A lone arginine stands among acidic and greasy side chains at the site studied here, on a phage regulatory CII family protein from Pseudomonas. The binder is a nanobody.

Target sequence: MSRMDLLPDAGQVLSLRQALYRAGRDYKGGVTALAHDMVLENDALQKKLKLDEERRWLNPDELEDVIRLTGSPLLLDAFMRPAAAVWYKPEPVAATQDA

Starting nanobody: QVQLVESGGGLVQAGGSLRLSCAASGFTVELEATHWYRQAPGKEREWVAAISRYSGRTHYADSVKGRFTISRDNAKNTVYLQMNSLKPEDTAVYYCNVLLLVGPGPLPRYWGQGTQVTVSA

Co-folded model of the target and the binder:
């Protein structure tokens, strides 16, 4: 699903919890592969990403890993929502590659 | 430039021990998860062990649990794999690996050149 398909409705930004759940589910190989890449127990990461979890939190280093590894646009949107802000990724600038 | 250099391999009799080193340059080893993999001739590369960023959580493949220990020395920018009670089936080239964010592109994995471990019966 392209990022553009999610933008037309400004009221549809996921909460941070919803975005974390989606990022883990959508990672290639799912949460199991994500946990492996993060060096976390699979069971522990599954719990930390659950929508209704009240006691199992990602710490800041783990959250950084989820952002870095998944590259999830939905997660980035959810981060910017509390600040009423947007994000972008710079593209490679093909027209300037000759310099 | 990012570089990983494995060392410490060699020939050892079954039941012996070796300590492998993964010396990193171009990045701070504490800031990245480091994985060890191995590949025996004619086989696919097999994951062995990993150590997480900062906290140093460790995970091991079932085939090496209790025999191998991964550790990190931040002052030397080096990750170690202590291999005890070695068996002939541990014979392989051992590689360390990190996954680094380098600019806005995909996350590339960086591999060392490998170090040979040979365990004789």

Every structure below, and every gain, loss or lack of change, is a computed estimate and not a measurement. Numbering runs sequentially along each chain, without an antibody scheme. Each round mutates the parent, the best nanobody so far.

## Round 1: I51R, Y54H, R57F

In the binder's CDR2, Ile51 grazes target Val39 and Tyr54 rests on target Asp61, while Arg57 hydrogen-bonds to the target backbone at Met38 and Val39 and leans on Leu40. How is the variant predicted to fare?

Worse, with no reliable pose. Phenylalanine cannot make arginine's hydrogen bonds, but any of the mutations could be responsible.

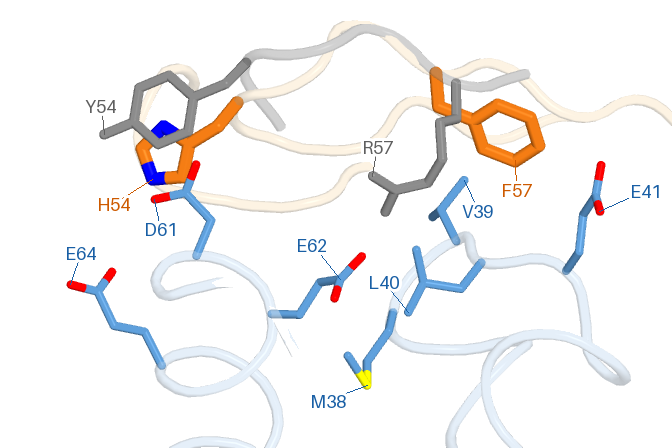
R57F and Y54H near target Met38, Val39, Leu40 and Asp61, with old side chains gray, new ones orange and target residues blue. These views use one predicted model apiece and draw its polar contacts as dashes; the text counts only contacts that most of the models share.

## Round 2: R57K

Binder Arg57, which bonds to the target backbone, alone becomes lysine. Is it true that variant and parent are predicted to bind about equally?

No, the variant is predicted to bind worse, and its placement is uncertain. The charge is kept, so arginine's reach and forked hydrogen-bonding tip probably matter.

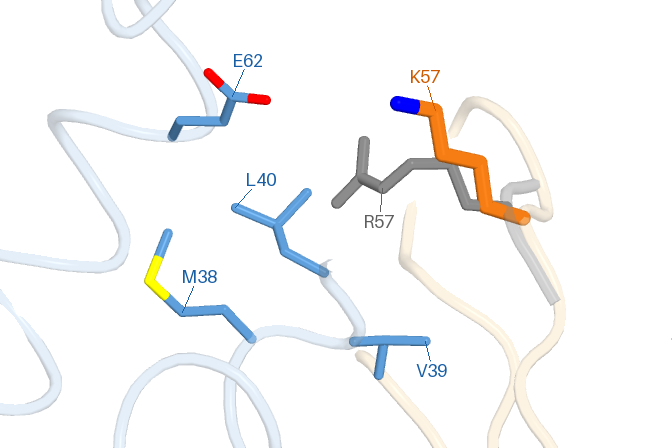
R57K near target Met38, Val39 and Leu40.

## Round 3: L31F, E32D, R57W

In the binder's CDR1, Leu31 brushes target Arg68 and Glu32 forms a salt bridge with it. Arg57 holds the target backbone as before. Does this set do anything to predicted binding?

Yes, it weakens it, and no convincing pose emerges. Losing Arg57 may be enough, though the CDR1 mutations could contribute.

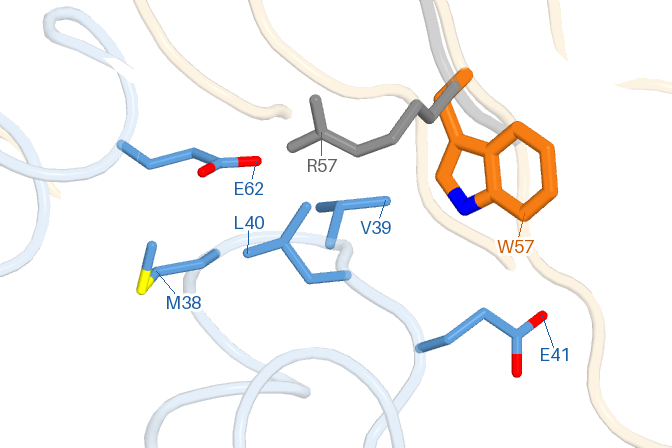
R57W near target Met38, Val39 and Leu40.

## Round 4: R53G, L99Y

Binder Arg53 bonds to the target's Asp61 backbone and pairs with Glu64 and Asp65, close to the like-charged Arg68. Leu99, in the binder's CDR3, lies against target Leu69. What is the expected consequence for binding?

It becomes weaker, again without a dependable pose. Lost salt bridges or tyrosine's bulk could be the cause.

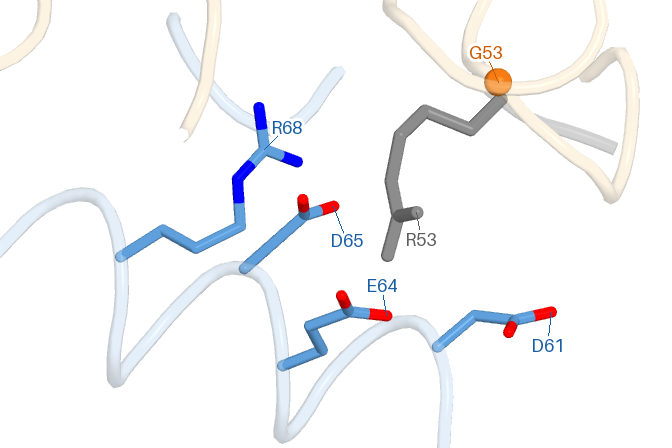
R53G, laid onto the parent's pose, near target Asp61, Glu64, Asp65 and Arg68.

## Round 5: V29A, E30S, S52N

Binder Val29 and Glu30 have no lasting target contact, and Ser52 sits against target Val39. What do these mutations do to the modelled interaction?

They tighten it, and the variant becomes the parent. Asn52 keeps target Val39 and adds hydrogen bonds to the Met38 backbone and Asp65. The pose shifts, costing binder Arg53 its partners and bringing Glu32 near target Asp65 and Leu69. The longer amide plausibly helps, though it is not tested alone.

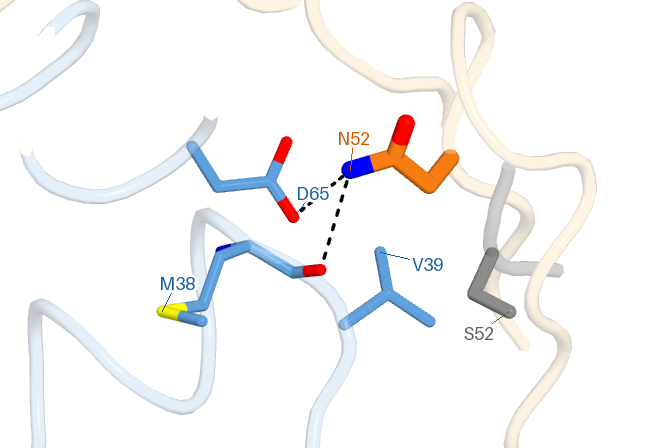
S52N beside target Met38, Val39 and Asp65.

## Round 6: R53S

Binder Arg53 now has no consistent partner. How does serine fare here in the prediction?

Better, so R53S is carried forward. Ser53 also makes no lasting contact, but binder Ala33, His35 and Asn52 engage target Asp37 while some other contacts lapse. Removing an idle, bulky cation may let the loops settle.

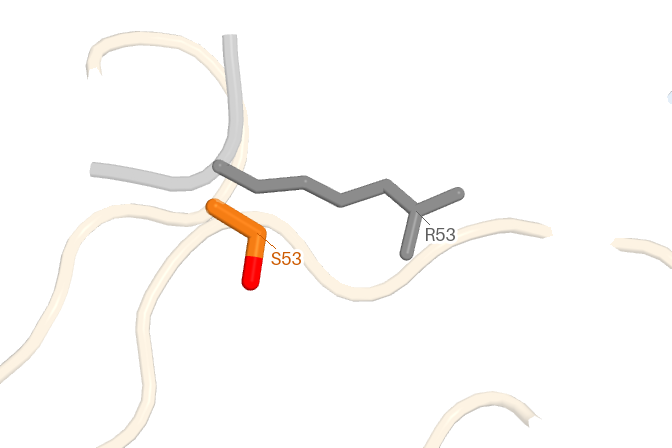
R53S, with no target residue close enough to be drawn.

## Round 7: L31S, N52S, L107V

Binder Leu31 has no regular contact, Asn52 bonds to the target's Asp37 backbone and touches Val39, and Leu107 meets target Leu69. Is modelled binding about the same after these mutations?

No, it is far worse. In a shifted pose, the Ser31 backbone bonds to target Arg68 and Val107 keeps its contact, but Ser52 loses the hydrogen bond. That loss is a plausible contributor.

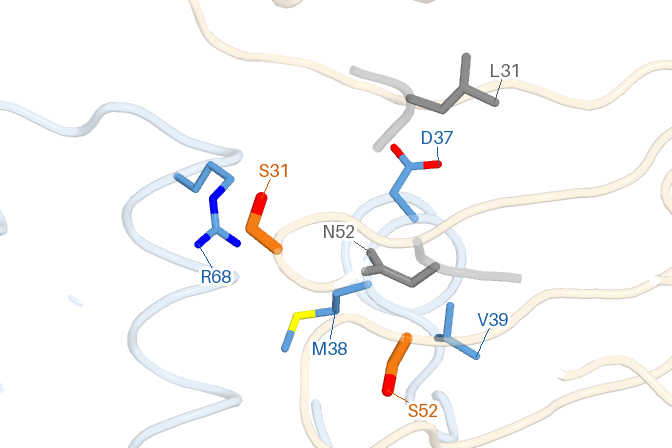
N52S and L31S near target Asp37, Met38, Val39 and Arg68.

## Round 8: R57Y, G105R

Binder Arg57 now pairs with target Asp65 as well as holding the backbone. Gly105 makes a backbone-to-backbone hydrogen bond with target Arg68. Does replacing both affect predicted binding?

Yes, it weakens it. Tyr57 touches target Val39 and Leu40 and bonds to Glu62, while Arg105 bonds to the target's Arg68 backbone and reaches Thr70 and Gly71. These apparently cannot repay the loss of Arg57's bonds.

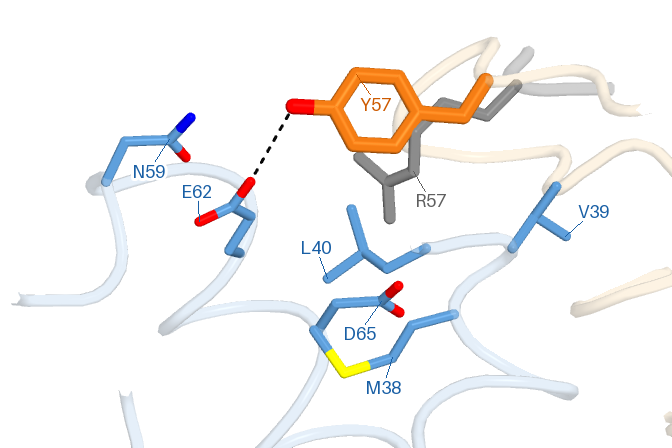
R57Y near target Val39, Leu40, Glu62 and Asp65.

## Round 9: E32D, A50G, G105D

Binder Glu32 pairs with target Arg68 and touches Leu69, close to the like-charged Asp65. Ala50 skims target Val39, and Gly105 holds the target's Arg68 backbone. What follows for computed binding?

It gets weaker. Asp32 keeps the salt bridge but not target Leu69, Gly50 changes little, and Asp105 loses the backbone bond. Either loss could matter.

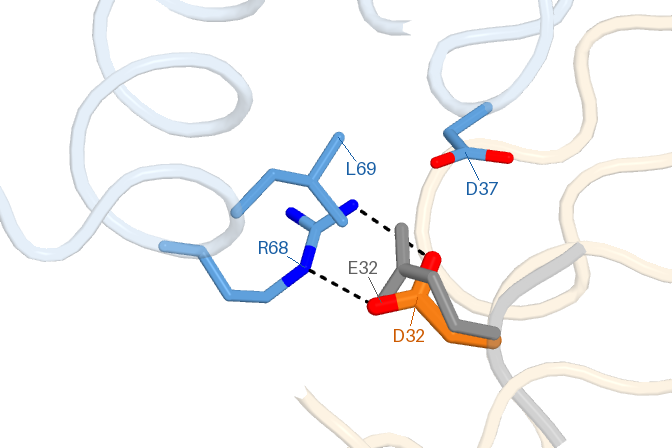
E32D near target Asp37, Arg68 and Leu69.

## Round 10: S30D, L99D, G105N

Binder Ser30 has no settled contact, Leu99 rests on target Asp37, and Gly105 bonds to target Arg68. What happens to the predicted interaction?

It loosens greatly. Asp99 puts a negative charge beside target Asp37, and Asn105 merely grazes target Leu69. Repulsion and the lost backbone bond are both likely costs.

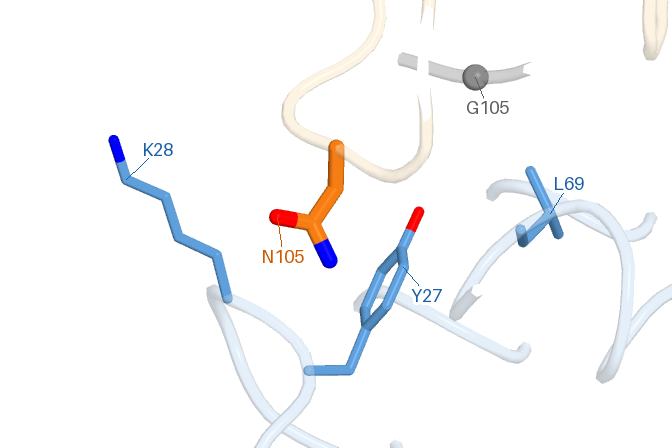
G105N, with the parent laid onto the new pose, near target Tyr27, Lys28 and Leu69.

## Round 11: E32F, P106N

Binder Glu32 still sits among target Asp65, Arg68 and Leu69, and Pro106 brushes target Leu69 and Thr70. How is this variant expected to compare?

It fares better and becomes the parent. Phe32 lies against target Met38, Asp65, Arg68 and Leu69, while Asn106 has no regular contact. Filling this partly greasy hollow and removing an acid near Asp65 probably outweigh the lost salt bridge, though P106N may contribute.

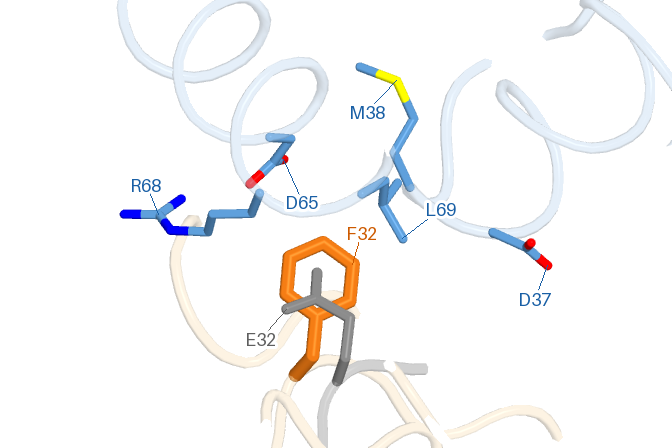
E32F among target Met38, Asp65, Arg68 and Leu69.

## Round 12: F32L

Binder Phe32 spans target Met38, Asp65, Arg68 and Leu69. Is leucine predicted to serve about equally?

No, the variant is predicted to bind worse. Of those target residues, Leu32 reaches only Leu69. The hollow seems to need the ring's breadth as well as its hydrophobicity.

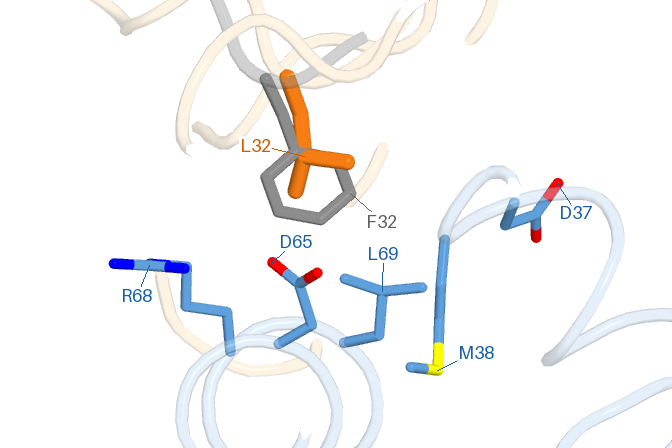
F32L near target Met38, Asp65, Arg68 and Leu69.

## Round 13: L101P

Binder Leu101 lies along target Arg68. Does proline make any difference to modelled binding?

Yes, it weakens it sharply. Pro101 scarcely reaches the arginine. Its ring may also distort CDR3, although no other contact change shows this.

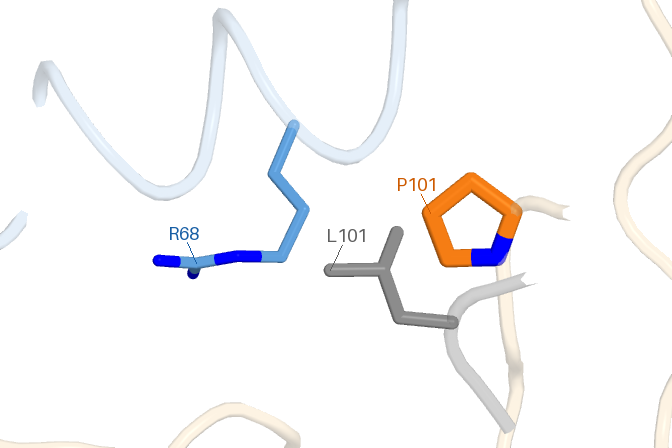
L101P beside target Arg68.

## Round 14: F32R, A50T

Binder Phe32 fills its hollow, and Ala50 now rests on target Val39. What is the predicted consequence of replacing them?

Binding is predicted to be much weaker. Arg32 pairs with target Asp65, bonds to the Asp37 backbone and touches Leu69, while Thr50 only skims target His36 and Val39. Binder His35 and Tyr37 lose hydrogen bonds to target His36. The new polar contacts seem a poor trade, but the mutations' effects cannot be separated.

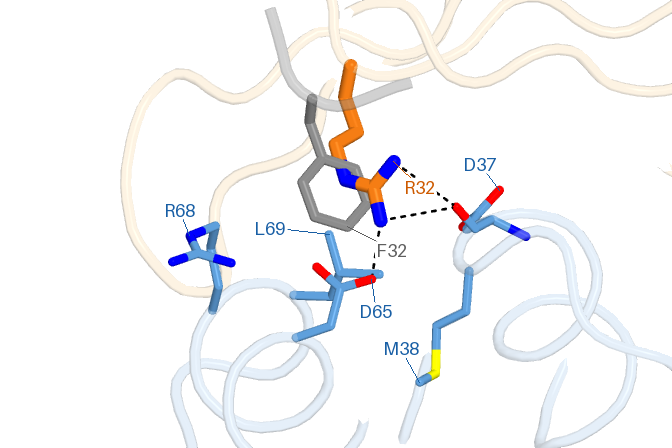
F32R near target Asp37, Met38, Asp65, Arg68 and Leu69.

## Round 15: F27L, S55T

Binder Phe27 grazes target Thr96 and Gln97, and Ser55 sits against target Asp61. What does this pair do to the computed interaction?

It loosens it. Leu27 has no lasting contact and Thr55 keeps its partner. Binder Phe32 loses target Met38, and Arg57 its salt bridge to target Asp65, suggesting an indirect disturbance.

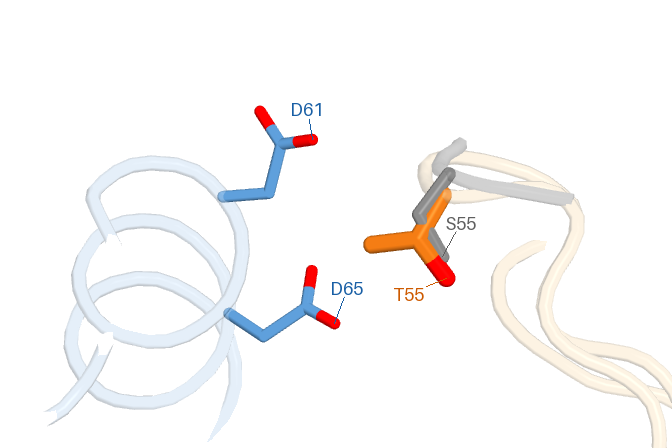
S55T near target Asp61 and Asp65.

## Round 16: N52T, L99K, P104L

Binder Asn52 bonds to the target's Met38 backbone and Asp65, Leu99 rests on target Asp37, and Pro104 brushes target Ile67, Arg68 and Gly71. How does the variant fare in the model?

Far worse. Leu104 sits more firmly on those residues, and Lys99 touches target Asp37 and Leu69 without forming a salt bridge. Thr52 keeps only target Val39, and its lost hydrogen bonds may be part of the cost.

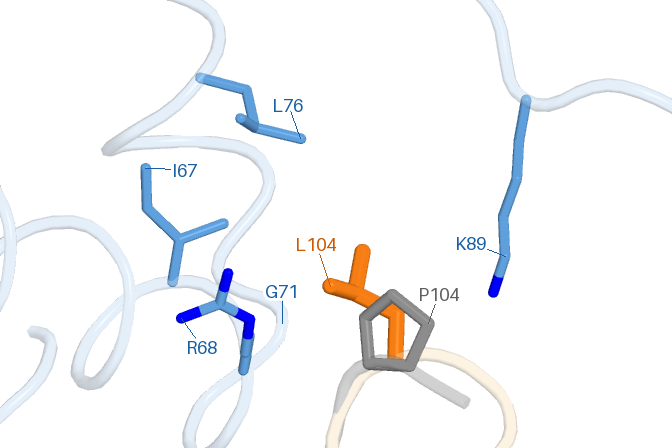
P104L near target Ile67, Arg68 and Gly71.

## Round 17: F32E, N52S

Binder Phe32, in the hollow, and Asn52, bonded to target Met38 and Asp65, revert to their starting residues. Is predicted binding about equal to the parent's?

No, it is worse. Glu32 regains the salt bridge to target Arg68 but again sits near Asp65, and Ser52 only touches target Val39. Both reversions probably contribute.

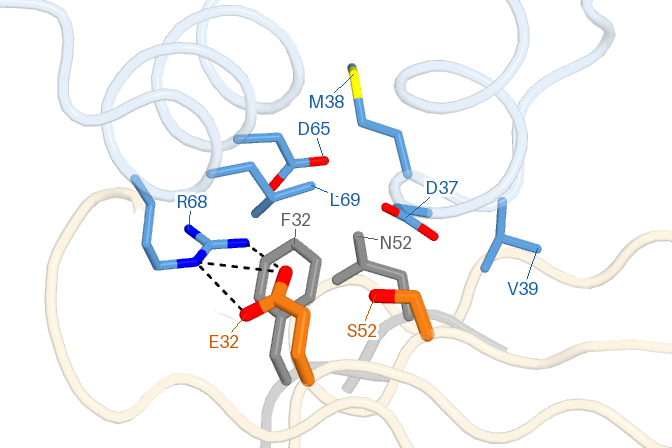
F32E and N52S near target Met38, Val39, Asp65, Arg68 and Leu69.

## Round 18: I51K, Y54L, S55A

Binder Ile51 skims target Val39, Tyr54 leans on target Arg68, and Ser55 meets target Asp61. Do these mutations alter expected binding?

Yes, they weaken it greatly. Lys51 and Leu54 keep similar contacts, Ala55 draws back, and binder Phe32 loses target Met38. These modest changes do not explain so large a drop.

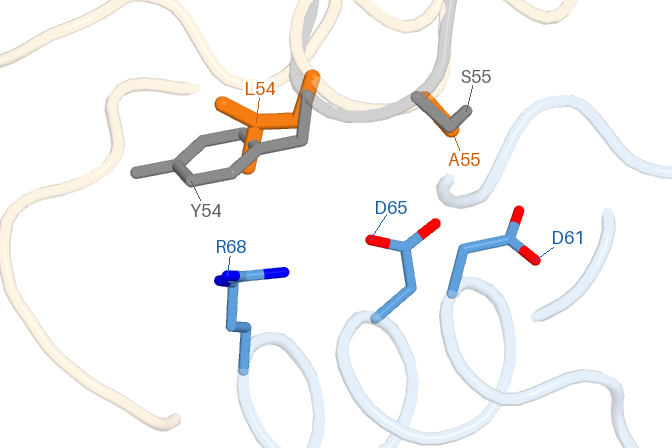
Y54L and S55A near target Asp61, Asp65 and Arg68.

## Round 19: N52K, S55Y, G105Y

Binder Asn52 links target Met38 and Asp65, Ser55 touches target Asp61, and Gly105 holds the target's Arg68 backbone. What follows for predicted binding?

It becomes far weaker. Lys52 keeps the backbone bond and pairs with target Asp65, and Tyr55 adds a bond to target Glu64. However, Tyr105 loses its backbone bond and binder Phe32 loses target Met38. The larger side chains may crowd the interface.

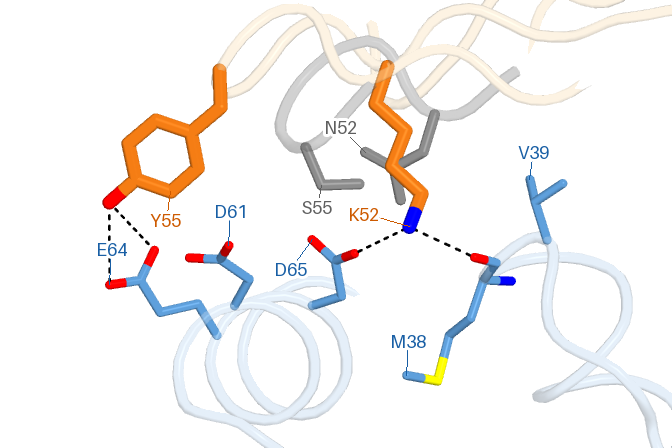
N52K and S55Y near target Met38, Val39, Asp61, Glu64 and Asp65.

## What the target wants

The best design comes from round 11 and carries V29A, E30S, E32F, S52N, R53S and P106N. It is predicted to bind far better than the start, with moderate confidence in the modelled interface.

Final nanobody: QVQLVESGGGLVQAGGSLRLSCAASGFTASLFATHWYRQAPGKEREWVAAINSYSGRTHYADSVKGRFTISRDNAKNTVYLQMNSLKPEDTAVYYCNVLLLVGPGNLPRYWGQGTQVTVSA

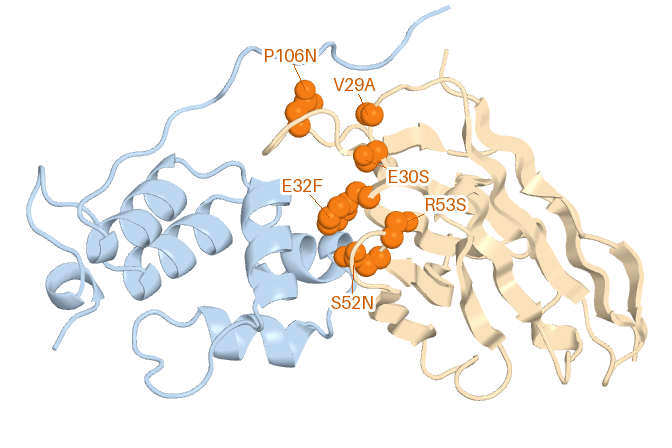
The whole final complex, with the target pale blue, the binder pale orange and side chains that differ from the start as orange spheres.

The predictions favor a broad aromatic ring at binder position 32, amid target Met38, Asp65, Arg68 and Leu69. They favor arginine at 57, for the target's Met38 backbone and nearby acids, leucine at 101 along target Arg68, and serine over an unpartnered arginine at 53.

On evidence from combined mutations only, they also favor asparagine at 52, glycine at 105 and leucine at 99. Binder His35, Tyr37 and Trp47 around target His36, and Arg109 paired with target Asp37, support the modelled interface but are never varied.

The predictions argue against proline at 101, an acid facing target Asp37, and giving up close packing or backbone hydrogen bonds for an extra salt bridge.